# A minibinder against a TriTu family immunity protein

The target is a TriTu family immunity protein from Lysinibacillus.

Target sequence: MQESENILKDFEEWFVTVGKSSLKSPSAFDIEHILRPNGNHYYCLKIDFESNNSIARLTLWGEKSVYLEAIDLKNDKNFINENYFFSDLKELINKVLQFIKQLNDKDKMRKQSSLK

Starting binder: MKKLSRRLQRLAEVFVRRIIKGDPNDTSIFSFIPADDFEAFYDRAVYLLREAGGTEEEFDRLRRAFERRQ

In silico complex, binder last:
């Protein structure tokens, strides 16, 4: 219980102080904290991402799992749809940085395509 | 008039294009939609499909997709 709350809080602190700077413009994000209703006291963190070329979501659960999903707005296909279990914050951060890089790459490729 | 955010409007466009293509997997898009917005999202999707000249089969697929989300 205390351990699961700590992973969510530690990750959010890392994201707002360090991780968000990895997002390239024009990307926006919104963070949401969710408690499960009715007899479940699970706490999850959702981060919604939006850019000109993609819509994405990260869902982080206290049970040390993260769900990463992203839709390419150019072709309407999911280009990320992955669920991972992780052992510690370092592993989670590495997955999220890879996720952010994929989002950034999607925007970079579209700019090159449309302008050239 | 418009209750949907720009994000949800963009998702409705994606959903309708998937319906028209006959894409078999449309379940992942519903994970992005808040429960309070499903009715407005459905109305938007119906509007978009009508504007695109949707067939009876396409409207049936749209209806069934929303019935399955429960």
């Amino acid at each position: 219980m205390q351990e699961s709350e700590n992973i969510l809080k530690d990750f959010e602190e890392w994201f707002v102080t360090v991780g968000k700077s990895s997002l390239k413009s024009p990307s926006a994000f919104d963070i949401e904290h969710i408690l499960r209703p009715n007899g479940n006291h699970y706490y999850c963190l959702k981060i919604d991402f939006e850019s000109n070329n993609s819509i994405a979501r990260l869902t982080l659960w206290g049970e040390k799992s993260v769900y990463l999903e992203a839709i390419d707005l150019k072709n309407d296909k999911n280009f990320i749809n992955e669920n991972y279990f992780f052992s510690d914050l370092k592993e989670l951060i590495n997955k999220v940085l890879q996720f952010i890089k994929q989002l950034n790459d999607k925007d970079k490729m579209r700019k090159q395509s449309s302008l050239k | 008039m418009k209750k949907l955010s720009r994000r949800l409007q963009r998702l409705a466009e994606v959903f309708v294009r998937r319906i028209i293509k006959g894409d078999p997997n449309d379940t992942s898009i519903f994970s992005f939609i808040p429960a309070d917005d499903f009715e407005a999202f459905y109305d938007r999707a119906v509007y978009l499909l009508r504007e695109a000249g949707g067939t009876e089969e396409e409207f049936d697929r749209l209806r069934r997709a929303f019935e399955r989300r429960q």

Nothing here is measured in a lab: every structure and every outcome is a computed prediction.

## The first two helices and the adjoining loop

Let's begin with R10Y/L11F, in the binder's first helix. Arg10 forms a salt bridge with the target's Glu50 and hydrogen bonds to the backbone of Ser51 and Asn52, while Leu11 rests against the target's Ile55. The calculation strongly disfavors this candidate and cannot place it reliably. The lost charge could matter, and so could the bulk of two new rings.

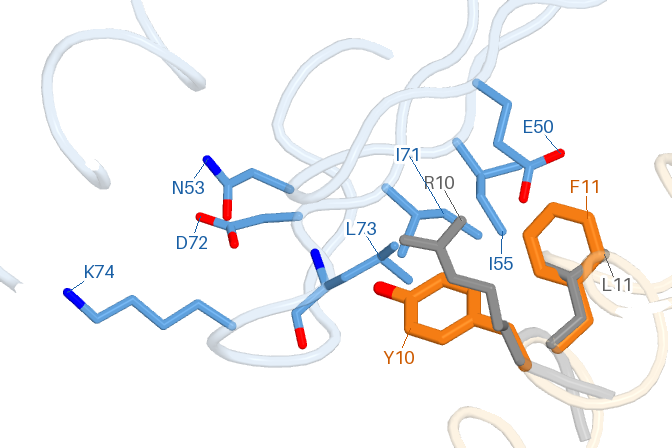
R10Y/L11F overlaid on the earlier pose near target Glu50 and Ile55, with old side chains gray, new ones orange and target residues blue. Only one of the repeated predictions is pictured each time, with dashes for its possible hydrogen bonds; a bond that most other predictions lack is treated as absent in the text.

Now take S28A/P34N. Binder Ser28, in the second helix, hydrogen bonds to the target's Asn78, and Pro34, in the following loop, has no lasting contact. The candidate ranks higher and becomes the running best. Ala28 only grazes Asn78, but Asn34 hydrogen bonds to target Glu32 and Arg57, and binder Phe32 adds a contact with Ala70. An amide can both donate and accept hydrogen bonds, which plausibly suits these oppositely charged neighbors, though Ala28 may contribute too.

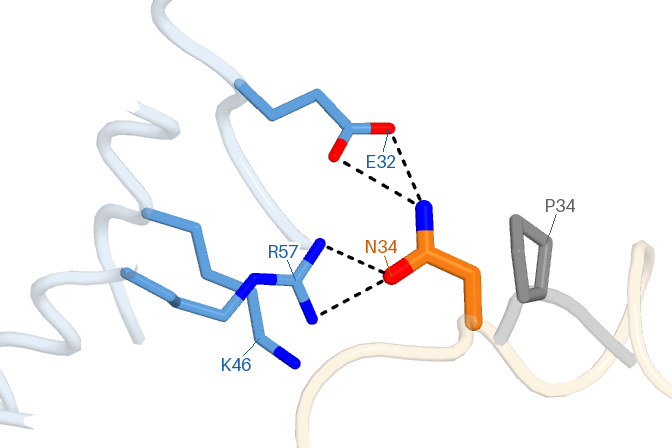
P34N beside target Glu32, Lys46 and Arg57.

R10H/S31K replaces the arginine paired with target Glu50, along with a serine that hydrogen bonds to target Glu69 and, through its backbone, to Arg57. Predicted binding is far worse, with no dependable pose. Histidine is short and mostly uncharged, and lysine may be too long for the serine's place; either could be responsible.

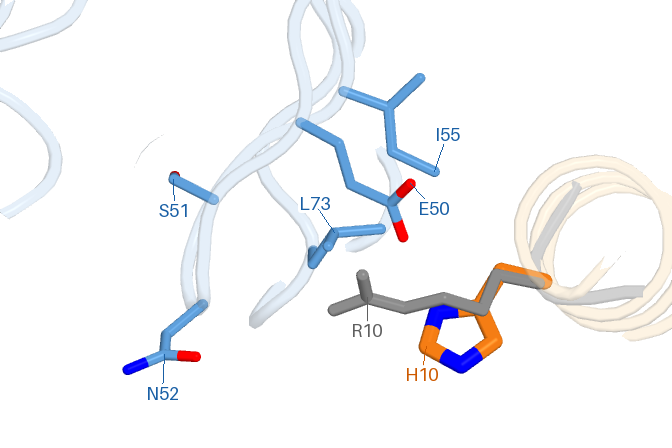
R10H overlaid on the earlier pose near target Glu50, Ser51 and Asn52.

Next comes A28I/F32R. Binder Ala28 just brushes the target's Asn78, whereas Phe32 lies across two target strands, touching Ile55, Ala56, Arg57, Glu69, Ala70 and Ile71. The candidate ranks far lower, and its placement is uncertain. A likely cost is putting a positive charge on a partly nonpolar patch beside Arg57, although isoleucine may also crowd position 28.

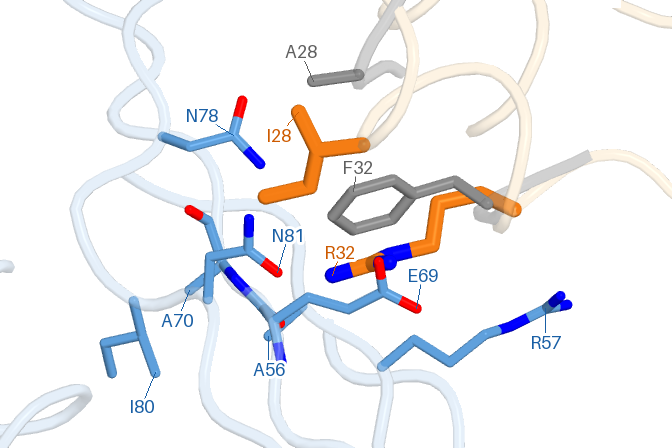
A28I/F32R overlaid on the earlier pose near target Arg57, Glu69 and Asn78.

Farther along the first helix, R17L/K21H changes two binder residues that both form salt bridges with the target's Asp76. By the model, this candidate is much less likely to bind, and no trustworthy pose emerges. Taking two positive partners from one aspartate probably weakens this end of the interface.

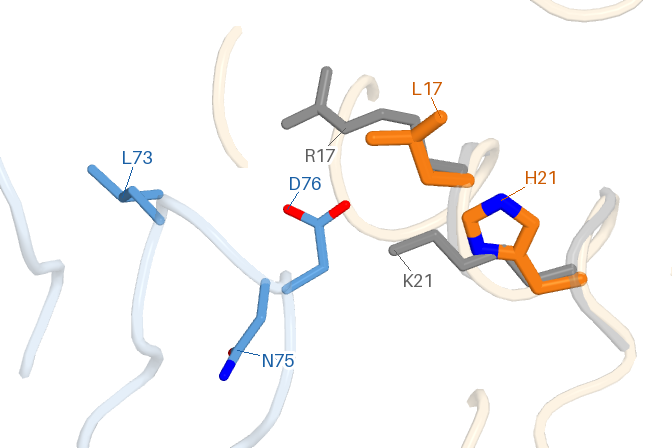
R17L/K21H overlaid on the earlier pose near target Leu73, Asn75 and Asp76.

L11W/I33Y enlarges binder Leu11, which touches target Ile55, and the loop residue Ile33, which skims target Arg57. The pair is predicted to be very harmful. Trp11 reaches target Ile55, Ala56, Arg57, Glu69 and Ile71, and Tyr33 finds Ile34, Tyr43 and Cys44. But the binder shifts: its Arg7 loses a salt bridge to target Asp48, and its Arg10 loses the bond to Ser51. The rings seem to gain contacts at the expense of the original fit.

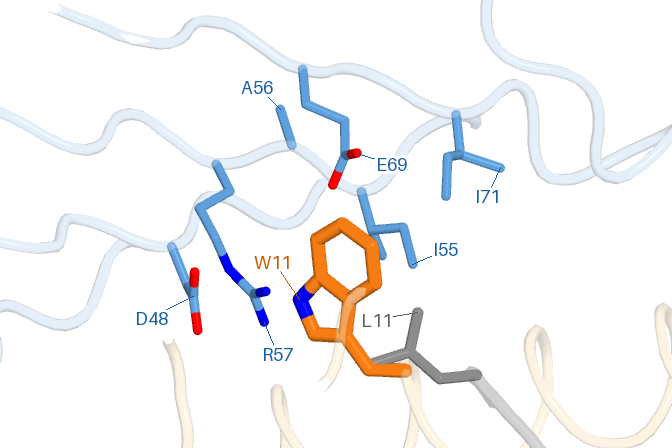
L11W among target Ile55, Ala56, Arg57, Glu69 and Ile71.

## Facing Asp48, Glu50 and the target's strands

Consider R7Q/F32H. Binder Arg7 pairs with the target's Asp48 and touches Ile55, though it also sits near the like-charged Arg57; Phe32 covers the patch between Ile55 and Ile71. The candidate ranks far below the running best, without a reliable pose. Losing the salt bridge and making the ring more polar are both plausible causes.

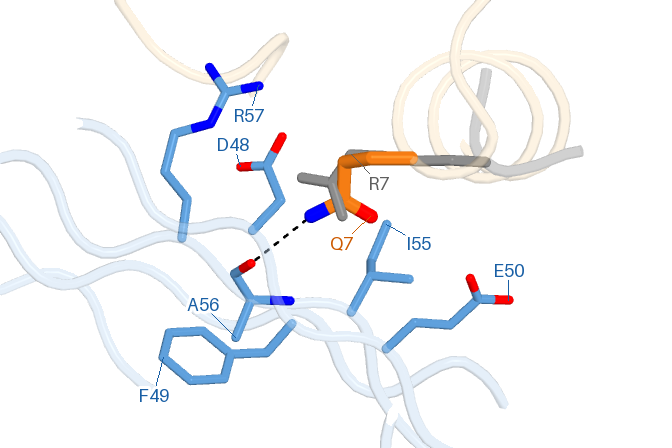
R7Q near target Asp48, Phe49 and Arg57.

R6N/R10L replaces two binder arginines, both salt-bridged to the target's Glu50. This is predicted to be harmless: the rank is about level, and the running best stays. Asn6 hydrogen bonds to Glu50, and Leu10 settles against target Ile55, perhaps making up for the lost charges. So Arg10 looks replaceable, and the earlier drops may reflect rings at that position or the accompanying changes.

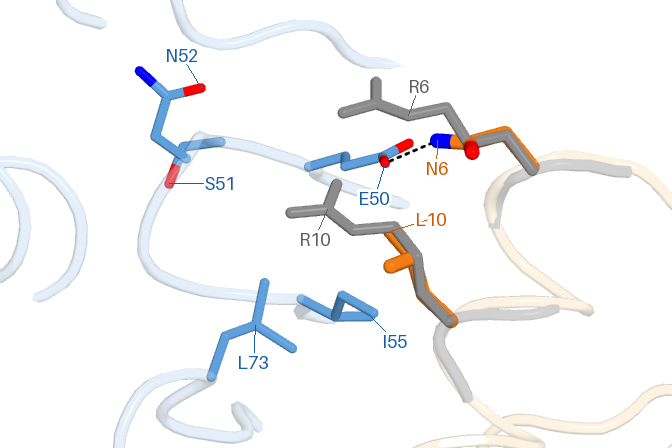
R6N/R10L near target Glu50, Ser51 and Ile55.

In I29Y/N34D, the binder gives up an isoleucine lying against target Ile71 and the asparagine bonded to Glu32 and Arg57. The calculation disfavors it heavily. Tyr29 keeps the Ile71 contact and bonds to the backbone of target Asp76. Asp34 forms salt bridges with target Lys46 and Arg57, but sits close to the negative Glu32. That repulsion, or the tyrosine's bulk, may outweigh the new bonds.

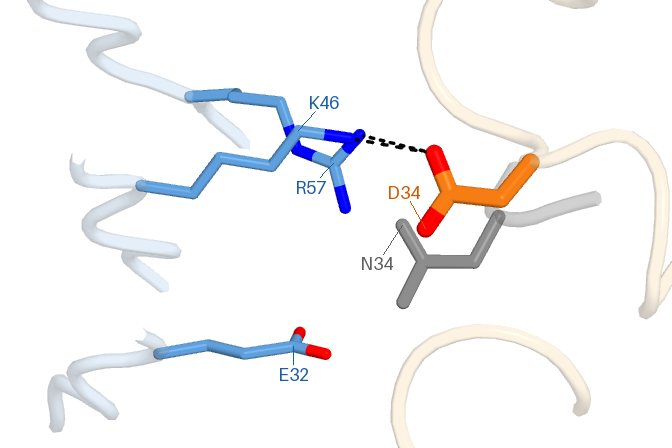
N34D among target Glu32, Lys46 and Arg57.

I29V/A40K trims that same isoleucine on target Ile71 and changes a third-helix alanine that makes no consistent contact. This candidate is predicted to bind better, and it takes over as the running best. Val29 now only grazes Ile71, and Lys40 has no regular partner on the target. The contacts don't explain the gain.

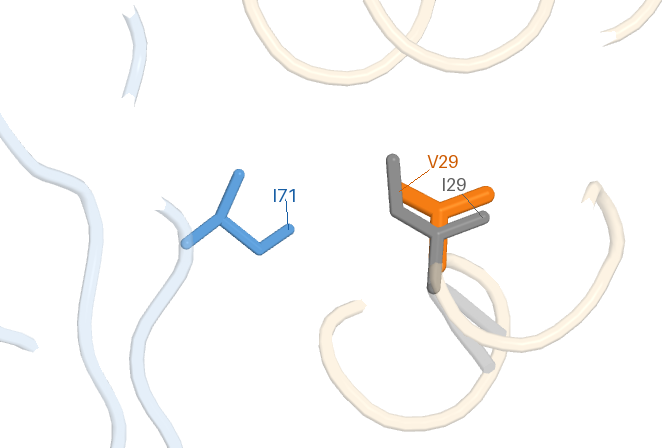
I29V beside target Ile71.

## Around Asp76, Asn78 and Glu32

R17L/A28V removes binder Arg17's salt bridge to target Asp76 and enlarges the alanine at the edge of target Asn78. It ranks much lower, and the model finds no convincing placement. Both changes echo earlier drops, which also involved Leu17 or a branched residue at 28, so we can't separate the lost charge from possible crowding.

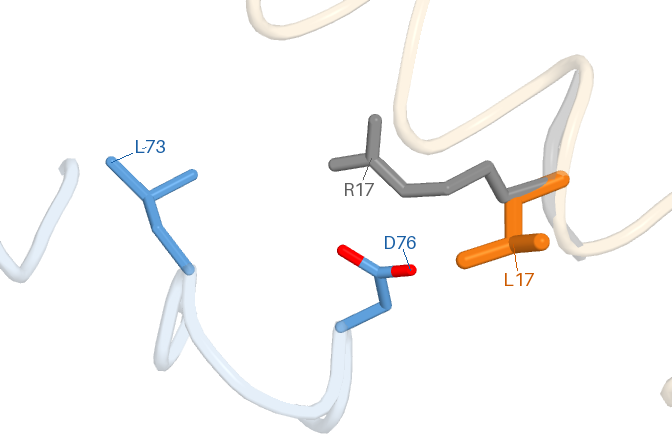
R17L overlaid on the earlier pose near target Leu73 and Asp76.

With D23W/F32E, we change a binder loop aspartate paired with the target's Lys77, plus the phenylalanine spanning the strands. Predicted binding falls sharply, and the pose is unresolved. Glutamate would bring a charge to Ile55 and Ile71, close to the target's own Glu69, and the lost Lys77 bridge may add to the cost.

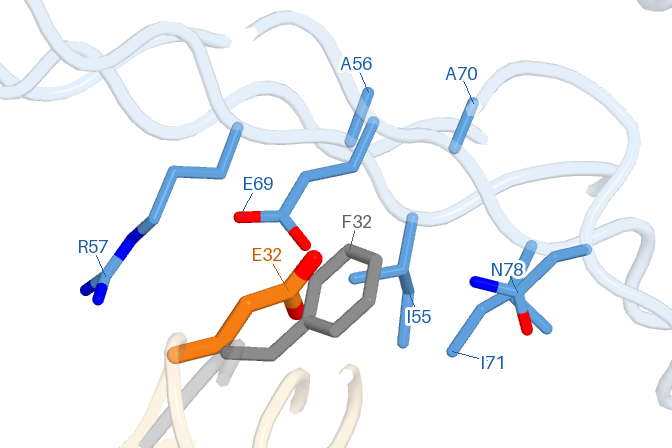
F32E overlaid on the earlier pose near target Ile55, Arg57, Glu69 and Ile71.

V29L/I33E changes two light contacts, binder Val29 with target Ile71 and Ile33 with target Arg57. The calculation strongly disfavors the pair. Leu29 merely brushes target Glu69 and Ile71, while Glu33 pairs with Lys46 but lies near Glu32. The pose moves, costing binder Ser31 its bond to Glu69, Phe32 its contact with Ile55, and Arg7 its bond to Phe49. As with Asp34, an acid near Glu32 is a suspect, though again it has company.

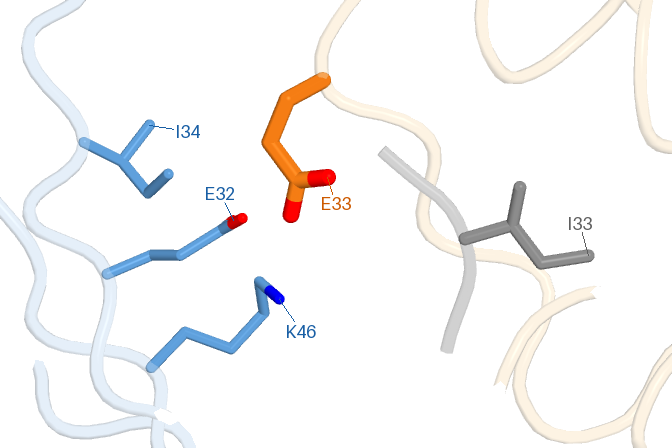
I33E near target Glu32, Ile34 and Lys46, with the old binder overlaid on the new pose.

N34P/A65L restores the binder's original proline in place of the asparagine bonded to target Glu32 and Arg57, and changes a fourth-helix alanine with no stable contact. The candidate is much less likely to bind, by the model, and lacks a credible pose. Proline cannot make those side-chain bonds, which supports a role for Asn34. Still, the starting design docks with proline there, so Leu65 may share the blame.

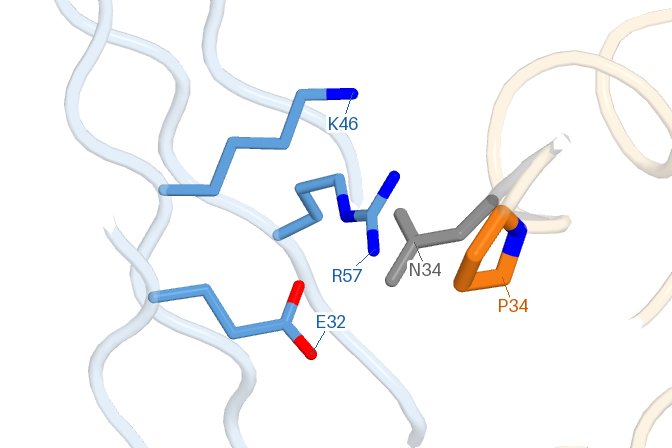
N34P overlaid on the earlier pose near target Glu32, Lys46 and Arg57.

## Along the first helix and its neighbors

Now R7Q/K21R. In the running best, binder Arg7 pairs with target Asp48 and bonds to the backbone of Phe49 and Ala56, while Lys21 pairs with target Asp76. The candidate ranks far lower. Arg21 preserves its salt bridge. Gln7 keeps the Phe49 bond and touches Ile55, but loses Asp48 and Ala56. That points toward Arg7 as the important loss, consistent with the earlier glutamine here.

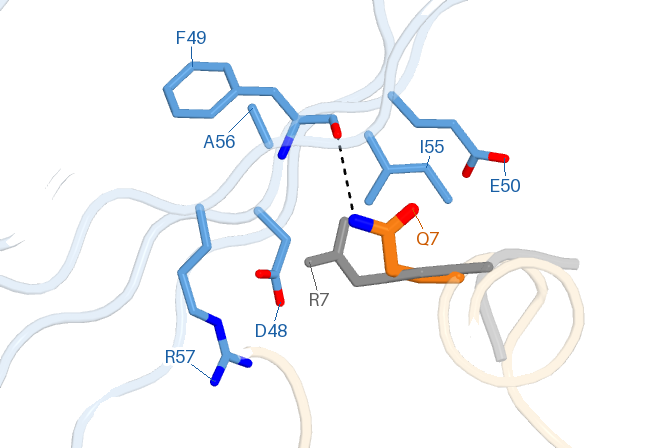
R7Q near target Asp48, Phe49, Ile55 and Ala56.

R18M/F32L replaces a first-helix arginine, which hydrogen bonds to target Asn78 and the backbone of Asp76, together with the phenylalanine on the strands. It is predicted to bind worse, though the drop is smaller than with other replacements of Phe32. Met18 only skims Asp76. Leu32 holds much of the patch but loses target Ile55 and Ala70, while binder Arg7 and Val29 settle against Ile55 and Ile71, respectively. Staying nonpolar may soften the loss, and the missing Arg18 bonds may account for some of it.

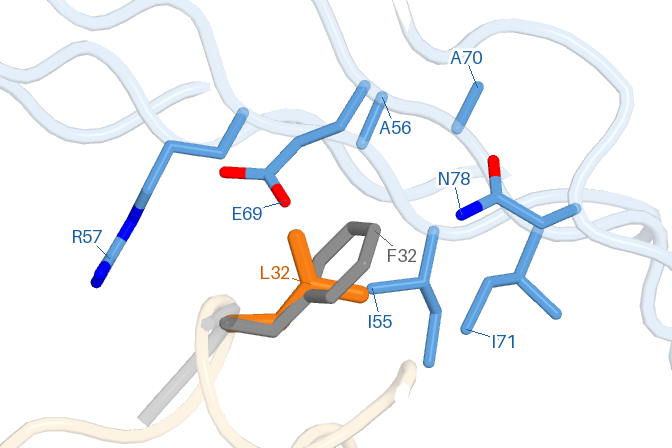
F32L among target Ile55, Arg57, Ala70 and Ile71.

R6W/K21T removes two of the binder's salt bridges, from Arg6 to target Glu50 and from Lys21 to target Asp76. The candidate ranks lower. Trp6 lies against Glu50 and Ile55, Thr21 makes no lasting contact, and binder Arg10 loses its bond to target Asn52. Since an earlier candidate does without Arg6, the likelier causes are the lost Lys21 bridge or the tryptophan's size.

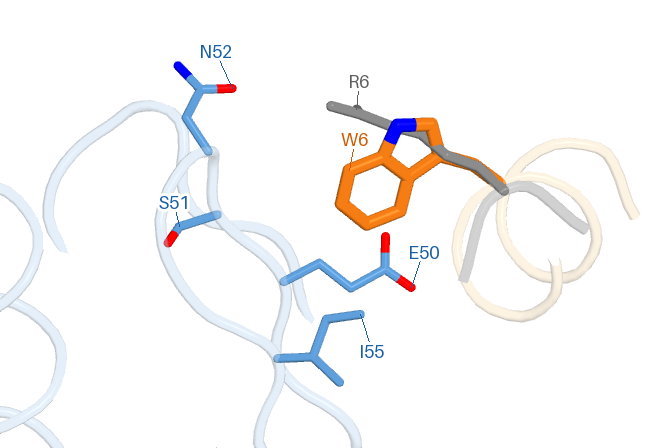
R6W near target Glu50, Asn52 and Ile55.

M1L/L4V changes two residues at the binder's N-terminus, neither in regular contact with the target. The calculation favors this candidate, and it becomes the running best. Leu1 and Val4 have no regular partners either, so the contacts offer no explanation.

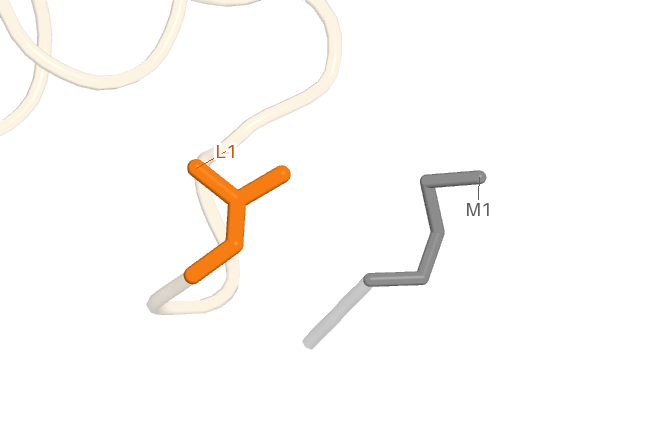
M1L, with the old binder overlaid on the new pose and no target residue close enough to draw.

## The interface as a whole

That candidate is the overall best. It carries M1L/L4V/S28A/I29V/P34N/A40K, ranks far above the start, and has a confidently predicted interface.

Final binder: LKKVSRRLQRLAEVFVRRIIKGDPNDTAVFSFINADDFEKFYDRAVYLLREAGGTEEEFDRLRRAFERRQ

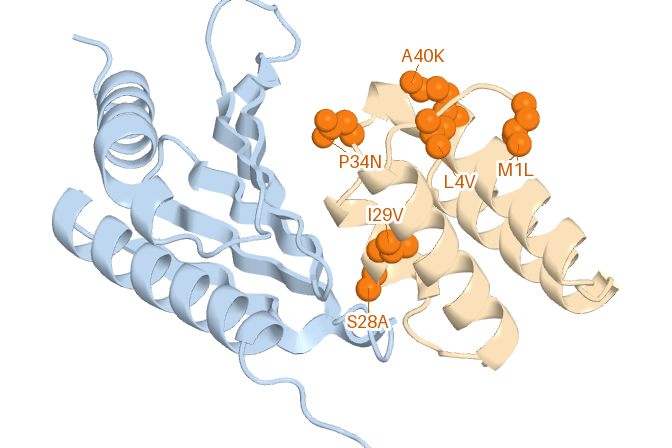
The final complex, with the target pale blue, the binder pale orange and side chains that differ from the start as orange spheres.

So what does this target want? Every change comes paired with another, so the lessons for single positions are inferences. The predictions favor a nonpolar center, with binder Phe32 spread across the target's strands and Leu11 and Val14 against its Ile55 and Ile71. Beside them, binder Ser31 hydrogen bonds to target Arg57 and Glu69.

Around that center, they favor positive side chains facing the target's aspartates: Arg7 at Asp48, and Arg17 and Lys21 at Asp76. Binder Arg18 adds hydrogen bonds to Asp76 and Asn78, and Asp23 pairs with target Lys77. The Glu50 side looks more forgiving, accepting asparagine at binder position 6 together with leucine at 10. The preferred designs also have small residues at 28 and 29, and a neutral asparagine at 34 linking target Glu32 and Arg57.

The predictions argue against polar or charged replacements for Phe32, rings at 10 or 11, bulkier residues at 28 or 29, and acids near the target's Glu32. Above all, they favor preserving the fit of the whole binder: here, candidates that gain contacts while shifting the pose rank far lower.